The starting design is a nanobody that settles into no reliable position on its target, a PaaI family thioesterase from Eubacteriales. All structures here, and every gain, loss or tie, come from computation rather than measurement.

Target sequence: MGDALVYLRNRQENGGYNGMHGLHVAAVGEGYAEVLLPASEKILNPLGDVHGGAIYTLCDVAAGTAAASRGRVGVTLSANVNYLRPGRAGEALTAVTKEIKHGRQTAVYEVEVTQGARAIASAVFTMFYVDRELKTLP

Starting nanobody: QVQLQESGGGLVQAGGSLRLSCKASGISGIILRMTWYRQAPGKERELVALILIDGYTDTVDSVKGRFTISRDNVQNTVYLEMNNLKPEDTAVYYCNARPLGSRESYWGQGTQVTVSS

In silico complex, binder last:
Amino acid sequence: MGDALVYLRNRQENGGYNGMHGLHVAAVGEGYAEVLLPASEKILNPLGDVHGGAIYTLCDVAAGTAAASRGRVGVTLSANVNYLRPGRAGEALTAVTKEIKHGRQTAVYEVEVTQGARAIASAVFTMFYVDRELKTLP
Amino acid sequence: QVQLQESGGGLVQAGGSLRLSCKASGISGIILRMTWYRQAPGKERELVALILIDGYTDTVDSVKGRFTISRDNVQNTVYLEMNNLKPEDTAVYYCNARPLGSRESYWGQGTQVTVSS
Repeated sequence: MGDALVYLRNRQENGGYNGMHGLHVAAVGEGYAEVLLPASEKILNPLGDVHGGAIYTLCDVAAGTAAASRGRVGVTLSANVNYLRPGRAGEALTAVTKEIKHGRQTAVYEVEVTQGARAIASAVFTMFYVDRELKTLP
Repeated sequence: QVQLQESGGGLVQAGGSLRLSCKASGISGIILRMTWYRQAPGKERELVALILIDGYTDTVDSVKGRFTISRDNVQNTVYLEMNNLKPEDTAVYYCNARPLGSRESYWGQGTQVTVSS
């Protein structure tokens, strides 16, 4: 249990493309995740706001982590992201999930992205469970 | 009832130091995140530093090396140690607390920090 949680956090924070963003998995529960995207010059769009792609990645990692917290490997089947306000440079973004459904082959998550009291994005992710096993860390 | 009480603000000359504290009461369960924000006149509220229950911290670049955030998880109290203060640090400093598993957070009333040149 604790080793699996440590492995999941490390995988989500440092694995491949995710590692380029400096994401921090702040909390993981049963079908629940909270992920922070720290401020960085590397994630800004040409206007100096947080890039929509970085916000998408934050949402995707949050949903994927929430799905994986159920002990199964989930990949993103579909997602809808509404960008409500520009993400302010220089401040961390926070994504928090809500599990809408945990089904046999799929799970559905809402993801809310904020900077303090500012609502930045709202998303719905459908995760599809595949036949792979989560690895444990030593 | 939930209450966040900031203290430690005041008037200080440039180069000086202050230590802010914020005690959260009335929150059942674990407080996942405690955050200091500040708001200068005519500006939007901005994050200064955050600390999670696991000890993870993030601090805005403009105050890195000068400000240090810490927390006492038993007392549900967050601190902001502010050193080498500059006039641009003048603002109302707000404490924010977000319980584990909650989308809602709670705000304090703020404490004024004024740095004179």

Residues are numbered sequentially along each chain, not by an antibody scheme. Every swap is in the nanobody, and each mutant is made from and compared with the best design so far.

Q: What does p.Tyr56Trp in CDR2 do?

A: The mutant ranks about the same. Tryptophan offers a broader aromatic surface than tyrosine, but the nanobody has no dependable placement with either, so there are no contacts to compare. The starting design stays.

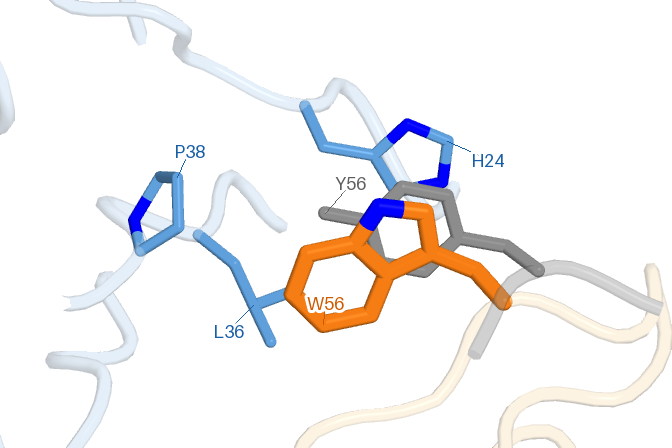
The p.Tyr56Trp swap with target His24, Leu36 and Pro38, showing the old side chain in gray, the new one in orange and target residues in blue. These views use one predicted model apiece and draw its polar contacts as dashes; a bond that most other predictions lack is treated as absent in the text.

Q: What if p.Tyr56Trp is combined with p.Asp58Leu, also in CDR2?

A: Predicted affinity rises sharply. The previously unsettled nanobody now has a defined position, with Trp56 against target His24 and Leu36, and Leu58 grazing target Pro38 and Ala92. Since tryptophan alone made no difference, the swap at 58 tips the balance, probably because leucine suits this nonpolar patch better than a charged aspartate. Both swaps are carried forward.

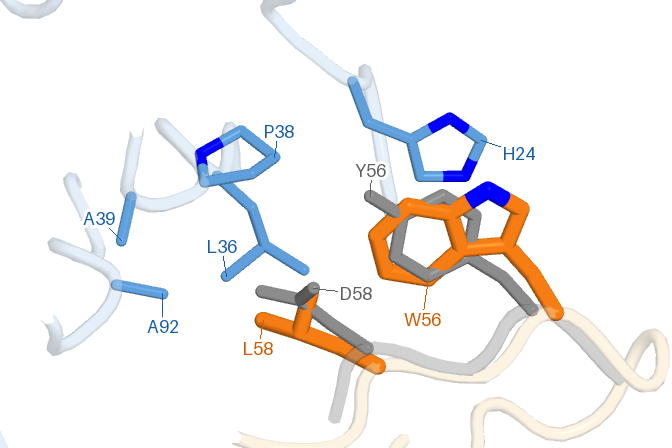
The p.Tyr56Trp and p.Asp58Leu swaps with target His24, Leu36, Pro38 and Ala92.

Q: How does p.Leu58Lys in CDR2 fare alongside p.Ser102Gly in CDR3?

A: This is a much poorer predicted binder. Leu58 lightly touched target Pro38 and Ala92, and Ser102 brushed target Tyr32; now the whole placement is uncertain. Lysine returns a charge to a nonpolar patch and glycine may loosen CDR3, so either could be responsible. Neither is kept.

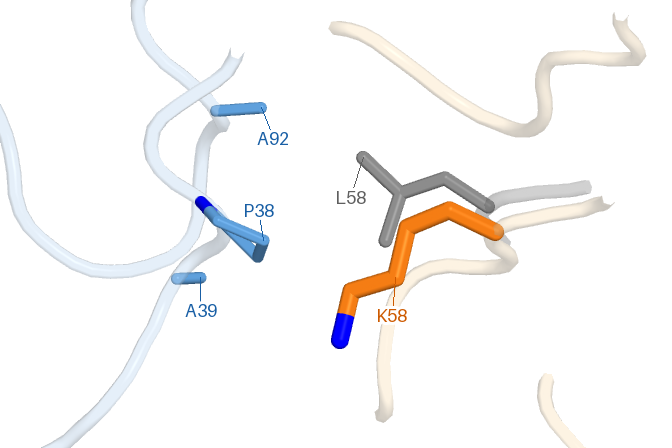
The p.Leu58Lys swap with target Pro38, Ala39 and Ala92.

Q: What follows from p.Asp54Gly in CDR2 together with p.Ser102Asn?

A: Predicted affinity falls steeply, and the nanobody loses its defined position. Asp54 formed a salt bridge with target Arg9, which glycine cannot replace, while Ser102 only skimmed target Tyr32. The missing charge pair is a plausible cause, though this mutant cannot separate the swaps. Both are dropped.

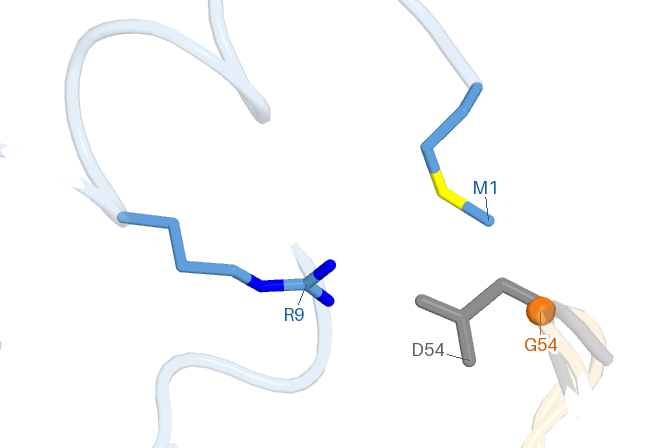
The p.Asp54Gly swap, overlaid on the earlier design's pose, with target Met1 and Arg9.

Q: What is the effect of p.Arg103Asn in CDR3?

A: The mutant ranks worse. Arg103 lay against target Lys98 and Glu112 and formed salt bridges with target Glu110 and Glu112. The short, neutral asparagine only grazes target Val96, although nanobody Leu100 gains contact with target Met1. This acidic patch appears to need arginine's reach and charge, and Arg103 stays.

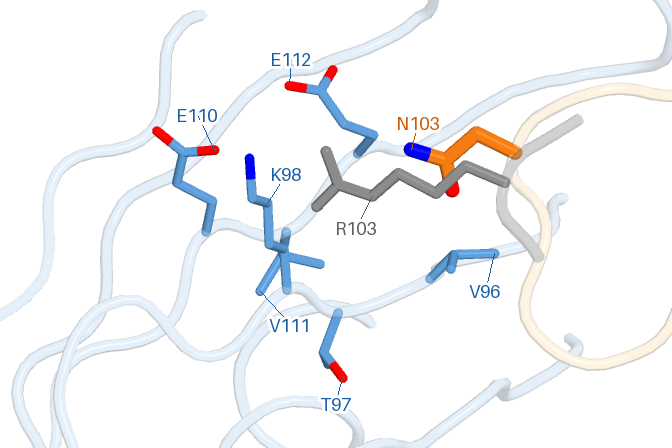
The p.Arg103Asn swap with target Val96, Lys98, Glu110 and Glu112.

Q: What about p.Gly101Tyr, in the same loop?

A: Predicted affinity rises. Glycine, having no side chain, made only slight contact with target Tyr32, whereas tyrosine rests against both target Gly29 and Tyr32. A target glycine leaves room for a flat ring to approach, and the added buried surface likely explains the gain. Tyr101 joins the best design so far.

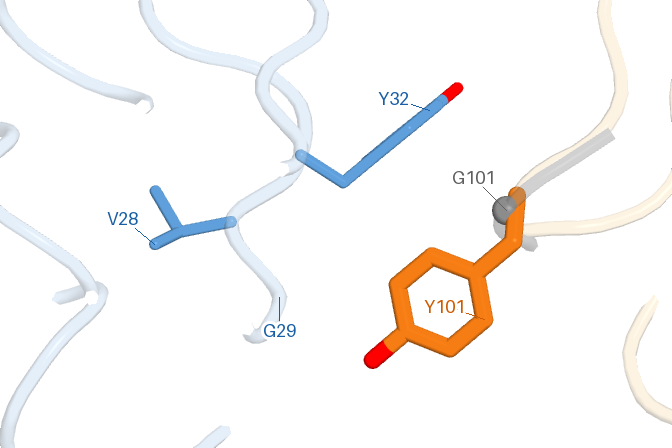
The p.Gly101Tyr swap with target Val28, Gly29 and Tyr32.

Q: How does p.Arg33Asn in CDR1 compare?

A: It gives a poorer predicted binder. Arg33 made a salt bridge with target Glu34 and a hydrogen bond to target Thr94. Asparagine manages a hydrogen bond to that glutamate, and nanobody Leu32 now leans on it too, but these seem a weak substitute for the arginine's contacts. Arg33 is retained.

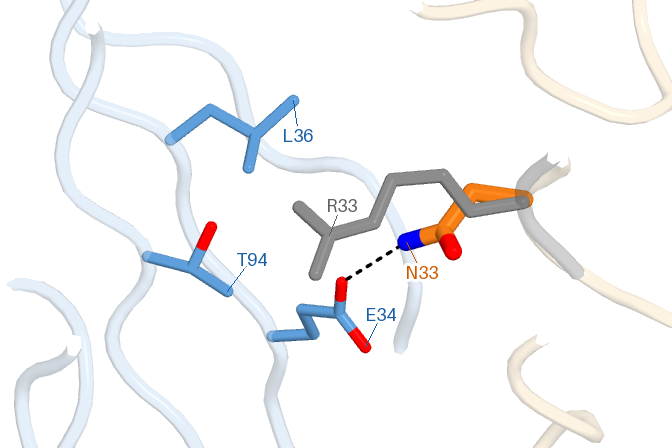
The p.Arg33Asn swap with target Glu34, Leu36 and Thr94.

Q: What happens with p.Asp54Val alone?

A: The mutant ranks far worse. Valine cannot form Asp54's salt bridge with target Arg9, and the nanobody's placement again becomes unreliable. This time the loss belongs to position 54 alone. Together with the glycine mutant, it suggests that the charge pair anchors CDR2, and the aspartate stays.

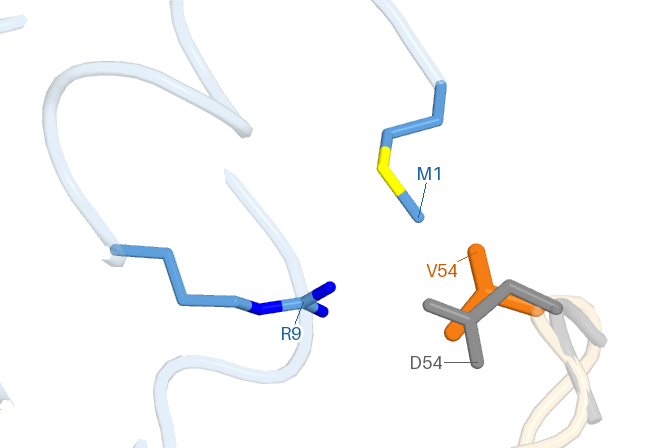
The p.Asp54Val swap, overlaid on the earlier design's pose, with target Met1 and Arg9.

Q: What comes of p.Ser28Thr in CDR1?

A: Predicted affinity is essentially unchanged. Neither side chain keeps up a contact with the target, so threonine's extra methyl group has little to act on. The swap is not adopted.

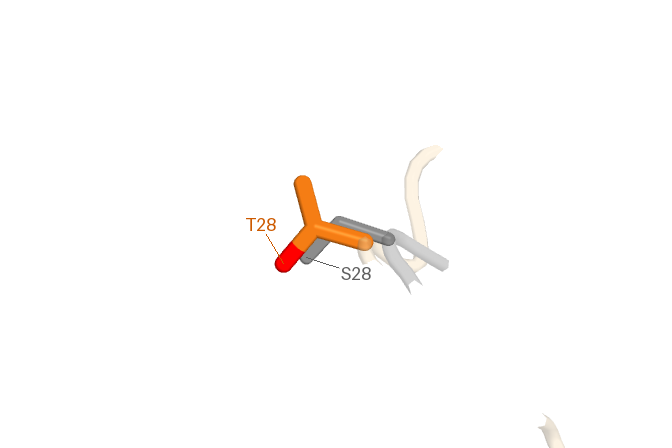
The p.Ser28Thr swap, with no target residue close enough to be drawn.

Q: What results from p.Leu32Asn in CDR1 with p.Leu50Ile in CDR2?

A: The mutant is a much better predicted binder. Leu32 rested on target Ala27, while Asn32 hydrogen-bonds to the backbone of target Ala26. Position 50 just brushes target Leu36 both before and after. Elsewhere in the nanobody, Tyr101 adds a hydrogen bond to the backbone of target Val28 and nestles against that residue, and Trp107 meets target Gly116.

An amide is well suited to pairing with a strand's exposed backbone and may help seat the other loops, but neither swap is tested alone. Both go forward.

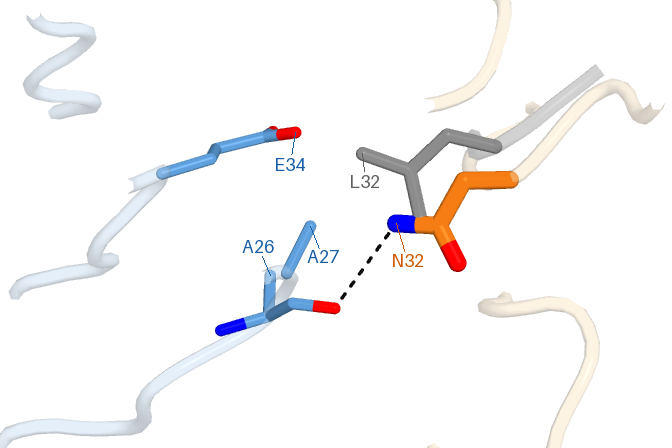
The p.Leu32Asn swap with target Ala26, Ala27 and Glu34.

Q: Where does p.Arg33Phe plus p.Ser102Ala leave the design?

A: Predicted affinity falls. Phenylalanine covers target Ala26, Glu34, Leu36 and Thr94, but gives up arginine's salt bridge and hydrogen bond. Ala102 only skims target Tyr32 and Val96, without the backbone hydrogen bond that Ser102 now makes to that tyrosine.

Nanobody Asn32 and Tyr37 gain hydrogen bonds to target Glu34 and the Gly116 backbone, respectively, while Tyr101 lets go of target Val28 and Arg103 of target Val96. The outcome fits a need for positive charge at 33, though the other swap may contribute. Neither is kept.

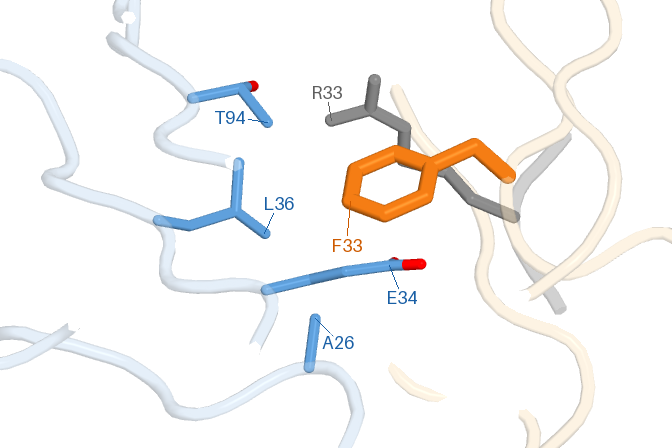
The p.Arg33Phe swap with target Ala26, Glu34, Leu36 and Thr94.

Q: How do p.Ile50Asn and p.Leu52Ala in CDR2 perform together?

A: The mutant ranks far worse. Ile50 grazed target Leu36 and Leu52 sat against target Ala26; now no dependable placement remains. Making one side chain polar and shortening the other probably undermines a shared hydrophobic patch, though their separate effects are unknown. Both swaps are discarded.

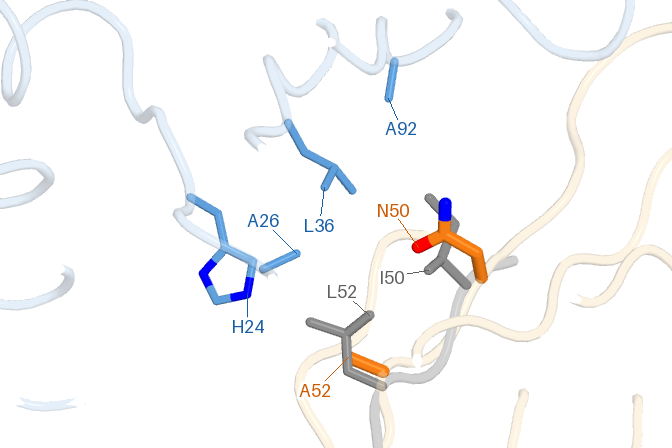
The p.Leu52Ala and p.Ile50Asn swaps with target His24, Ala26, Leu36 and Ala92.

Q: What does p.Ile53Val in CDR2 bring?

A: Predicted affinity holds about level. Isoleucine had no lasting target contact, and the slightly smaller valine only brushes target Met1. The position seems peripheral, and Ile53 stays.

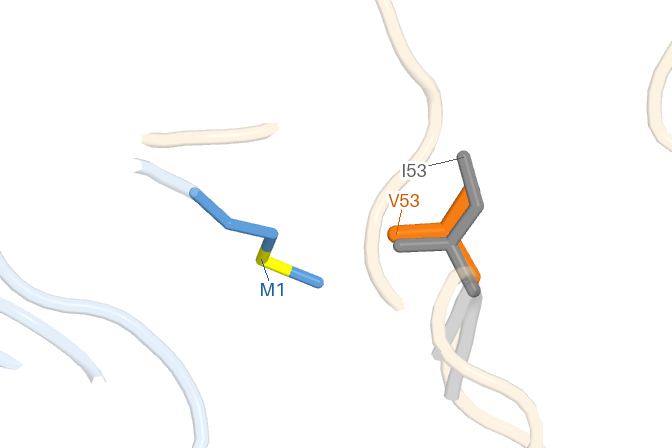
The p.Ile53Val swap with target Met1.

Q: What if p.Trp56Phe is paired with p.Leu58Asp?

A: This is a much poorer predicted binder. Phenylalanine keeps tryptophan's contact with target His24 but loses target Leu36. Leu58 had come to rest on target Pro38, whereas aspartate only grazes it and target Ala92.

Nanobody Asp54 gains a hydrogen bond to target His24, but framework Arg45 loses its backbone hydrogen bond to target Arg88, and Trp107 leaves target Gly116. The smaller ring and the restored charge may both fit the nonpolar surface poorly. Neither is adopted.

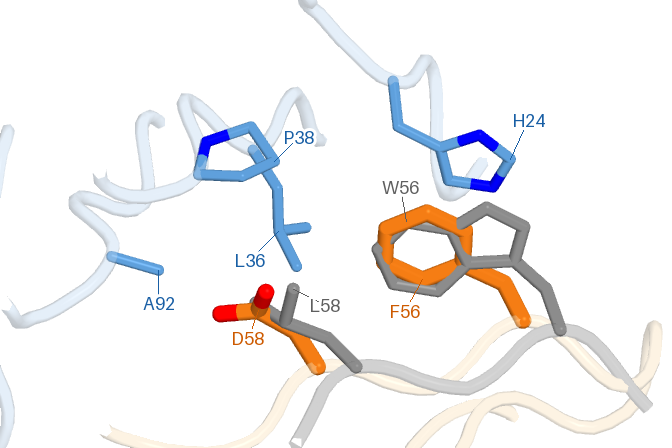
The p.Trp56Phe and p.Leu58Asp swaps with target His24, Leu36, Pro38 and Ala92.

Q: How does the CDR3 pair p.Arg98Ala and p.Ser102Met turn out?

A: The mutant ranks about the same. Ala98 loses arginine's salt bridge with target Glu34, and Met102 trades the backbone hydrogen bond to target Tyr32 for light contact with it and target Val96. Nanobody Arg33 loses its hydrogen bond to target Thr94 and Tyr101 its hold on target Val28, while Tyr37 gains a hydrogen bond to the target Gly116 backbone. The contacts do not explain why these losses cost so little. The best design so far is unchanged.

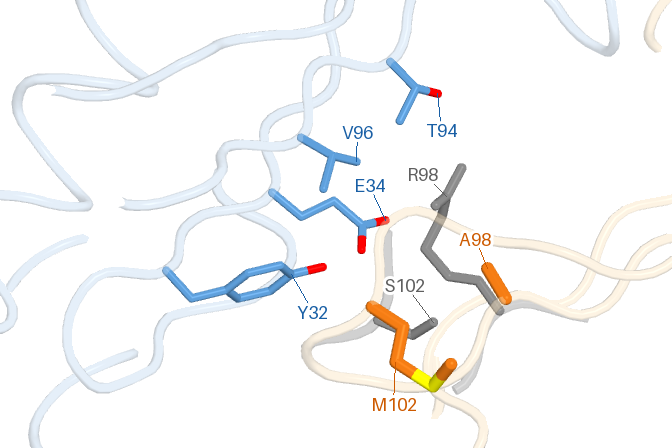
The p.Arg98Ala and p.Ser102Met swaps with target Tyr32, Glu34, Thr94 and Val96.

Q: What does p.Ser28Thr do in the current background?

A: Again, predicted affinity hardly moves. Position 28 still makes no sustained target contact as either serine or threonine, and the serine remains.

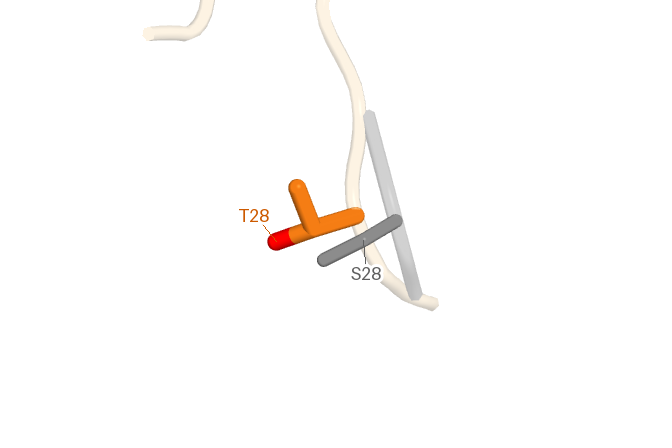
The p.Ser28Thr swap in this background, with no target residue near enough to show.

Q: What is the effect of p.Trp56Asn?

A: Predicted affinity falls sharply. Tryptophan spanned target His24 and Leu36, while asparagine makes only glancing contact with the histidine. This single swap shows that position 56 matters in the bound pose, probably because a broad ring covers surface that a small polar group cannot. Trp56 stays.

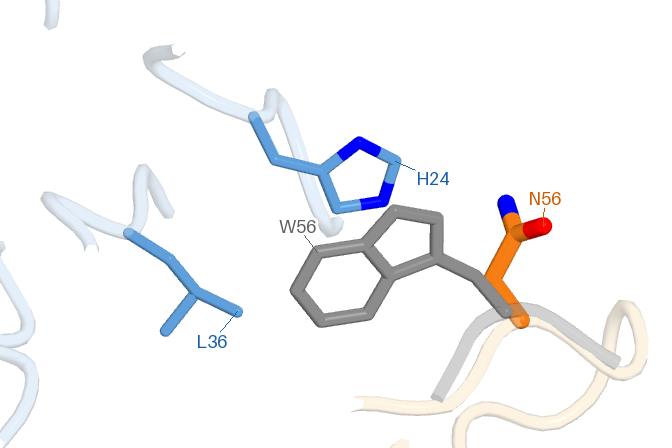
The p.Trp56Asn swap with target His24 and Leu36.

Q: How does p.Trp56Thr fare with p.Ser102Phe?

A: The mutant ranks far worse. Threonine still lies against target His24 but misses Leu36, and nanobody Trp107 loses target Gly116. Phe102 preserves the backbone hydrogen bond to target Tyr32. The result matches the other replacements of Trp56, although Phe102 may share responsibility. Neither swap is kept.

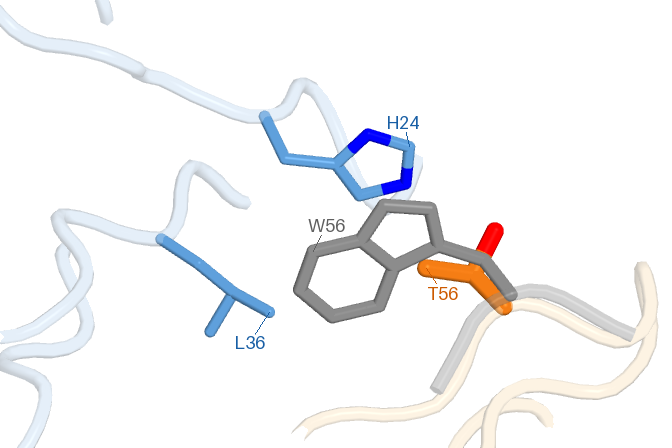
The p.Trp56Thr swap with target His24 and Leu36.

The best design overall carries p.Leu32Asn, p.Leu50Ile, p.Tyr56Trp, p.Asp58Leu and p.Gly101Tyr. It ranks far better than the start, and its interface is predicted with confidence.

Final nanobody: QVQLQESGGGLVQAGGSLRLSCKASGISGIINRMTWYRQAPGKERELVAIILIDGWTLTVDSVKGRFTISRDNVQNTVYLEMNNLKPEDTAVYYCNARPLYSRESYWGQGTQVTVSS

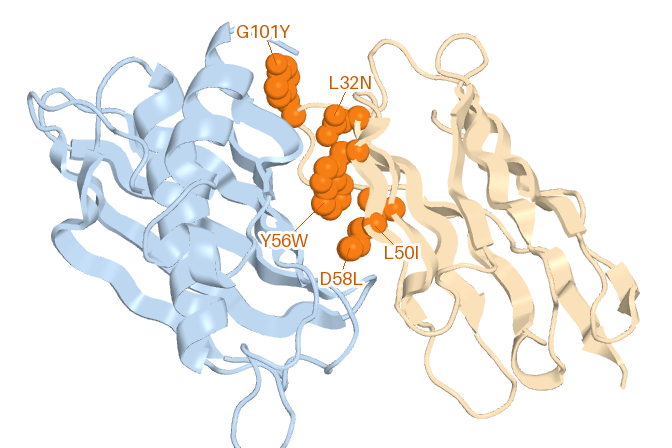
The whole final complex, with the target in pale blue, the nanobody in pale orange and side chains that differ from the start as orange spheres.

Against this target, the predictions favor a hydrophobic CDR2 face: tryptophan at 56 over target His24 and Leu36, leucine at 58 by target Pro38, and nonpolar side chains at 50 and 52. They also favor matched charges, with nanobody Asp54 facing target Arg9, Arg33 facing target Glu34, and Arg103 reaching target Glu110 and Glu112. An aromatic ring at 101 suits target Gly29 and Tyr32, and Asn32, introduced together with Ile50, pairs with the target's backbone.

The framework adds modelled contacts that no swap tests, including Glu44 with target Arg88 and Arg118. Nanobody positions 28 and 53 tolerate conservative swaps, and Arg98 and Ser102 can be replaced together at little predicted cost. The changes to avoid are shrinking Trp56, placing a charge at 58, stripping hydrophobic bulk from 50 and 52 together, and removing the charge at 33, 54 or 103.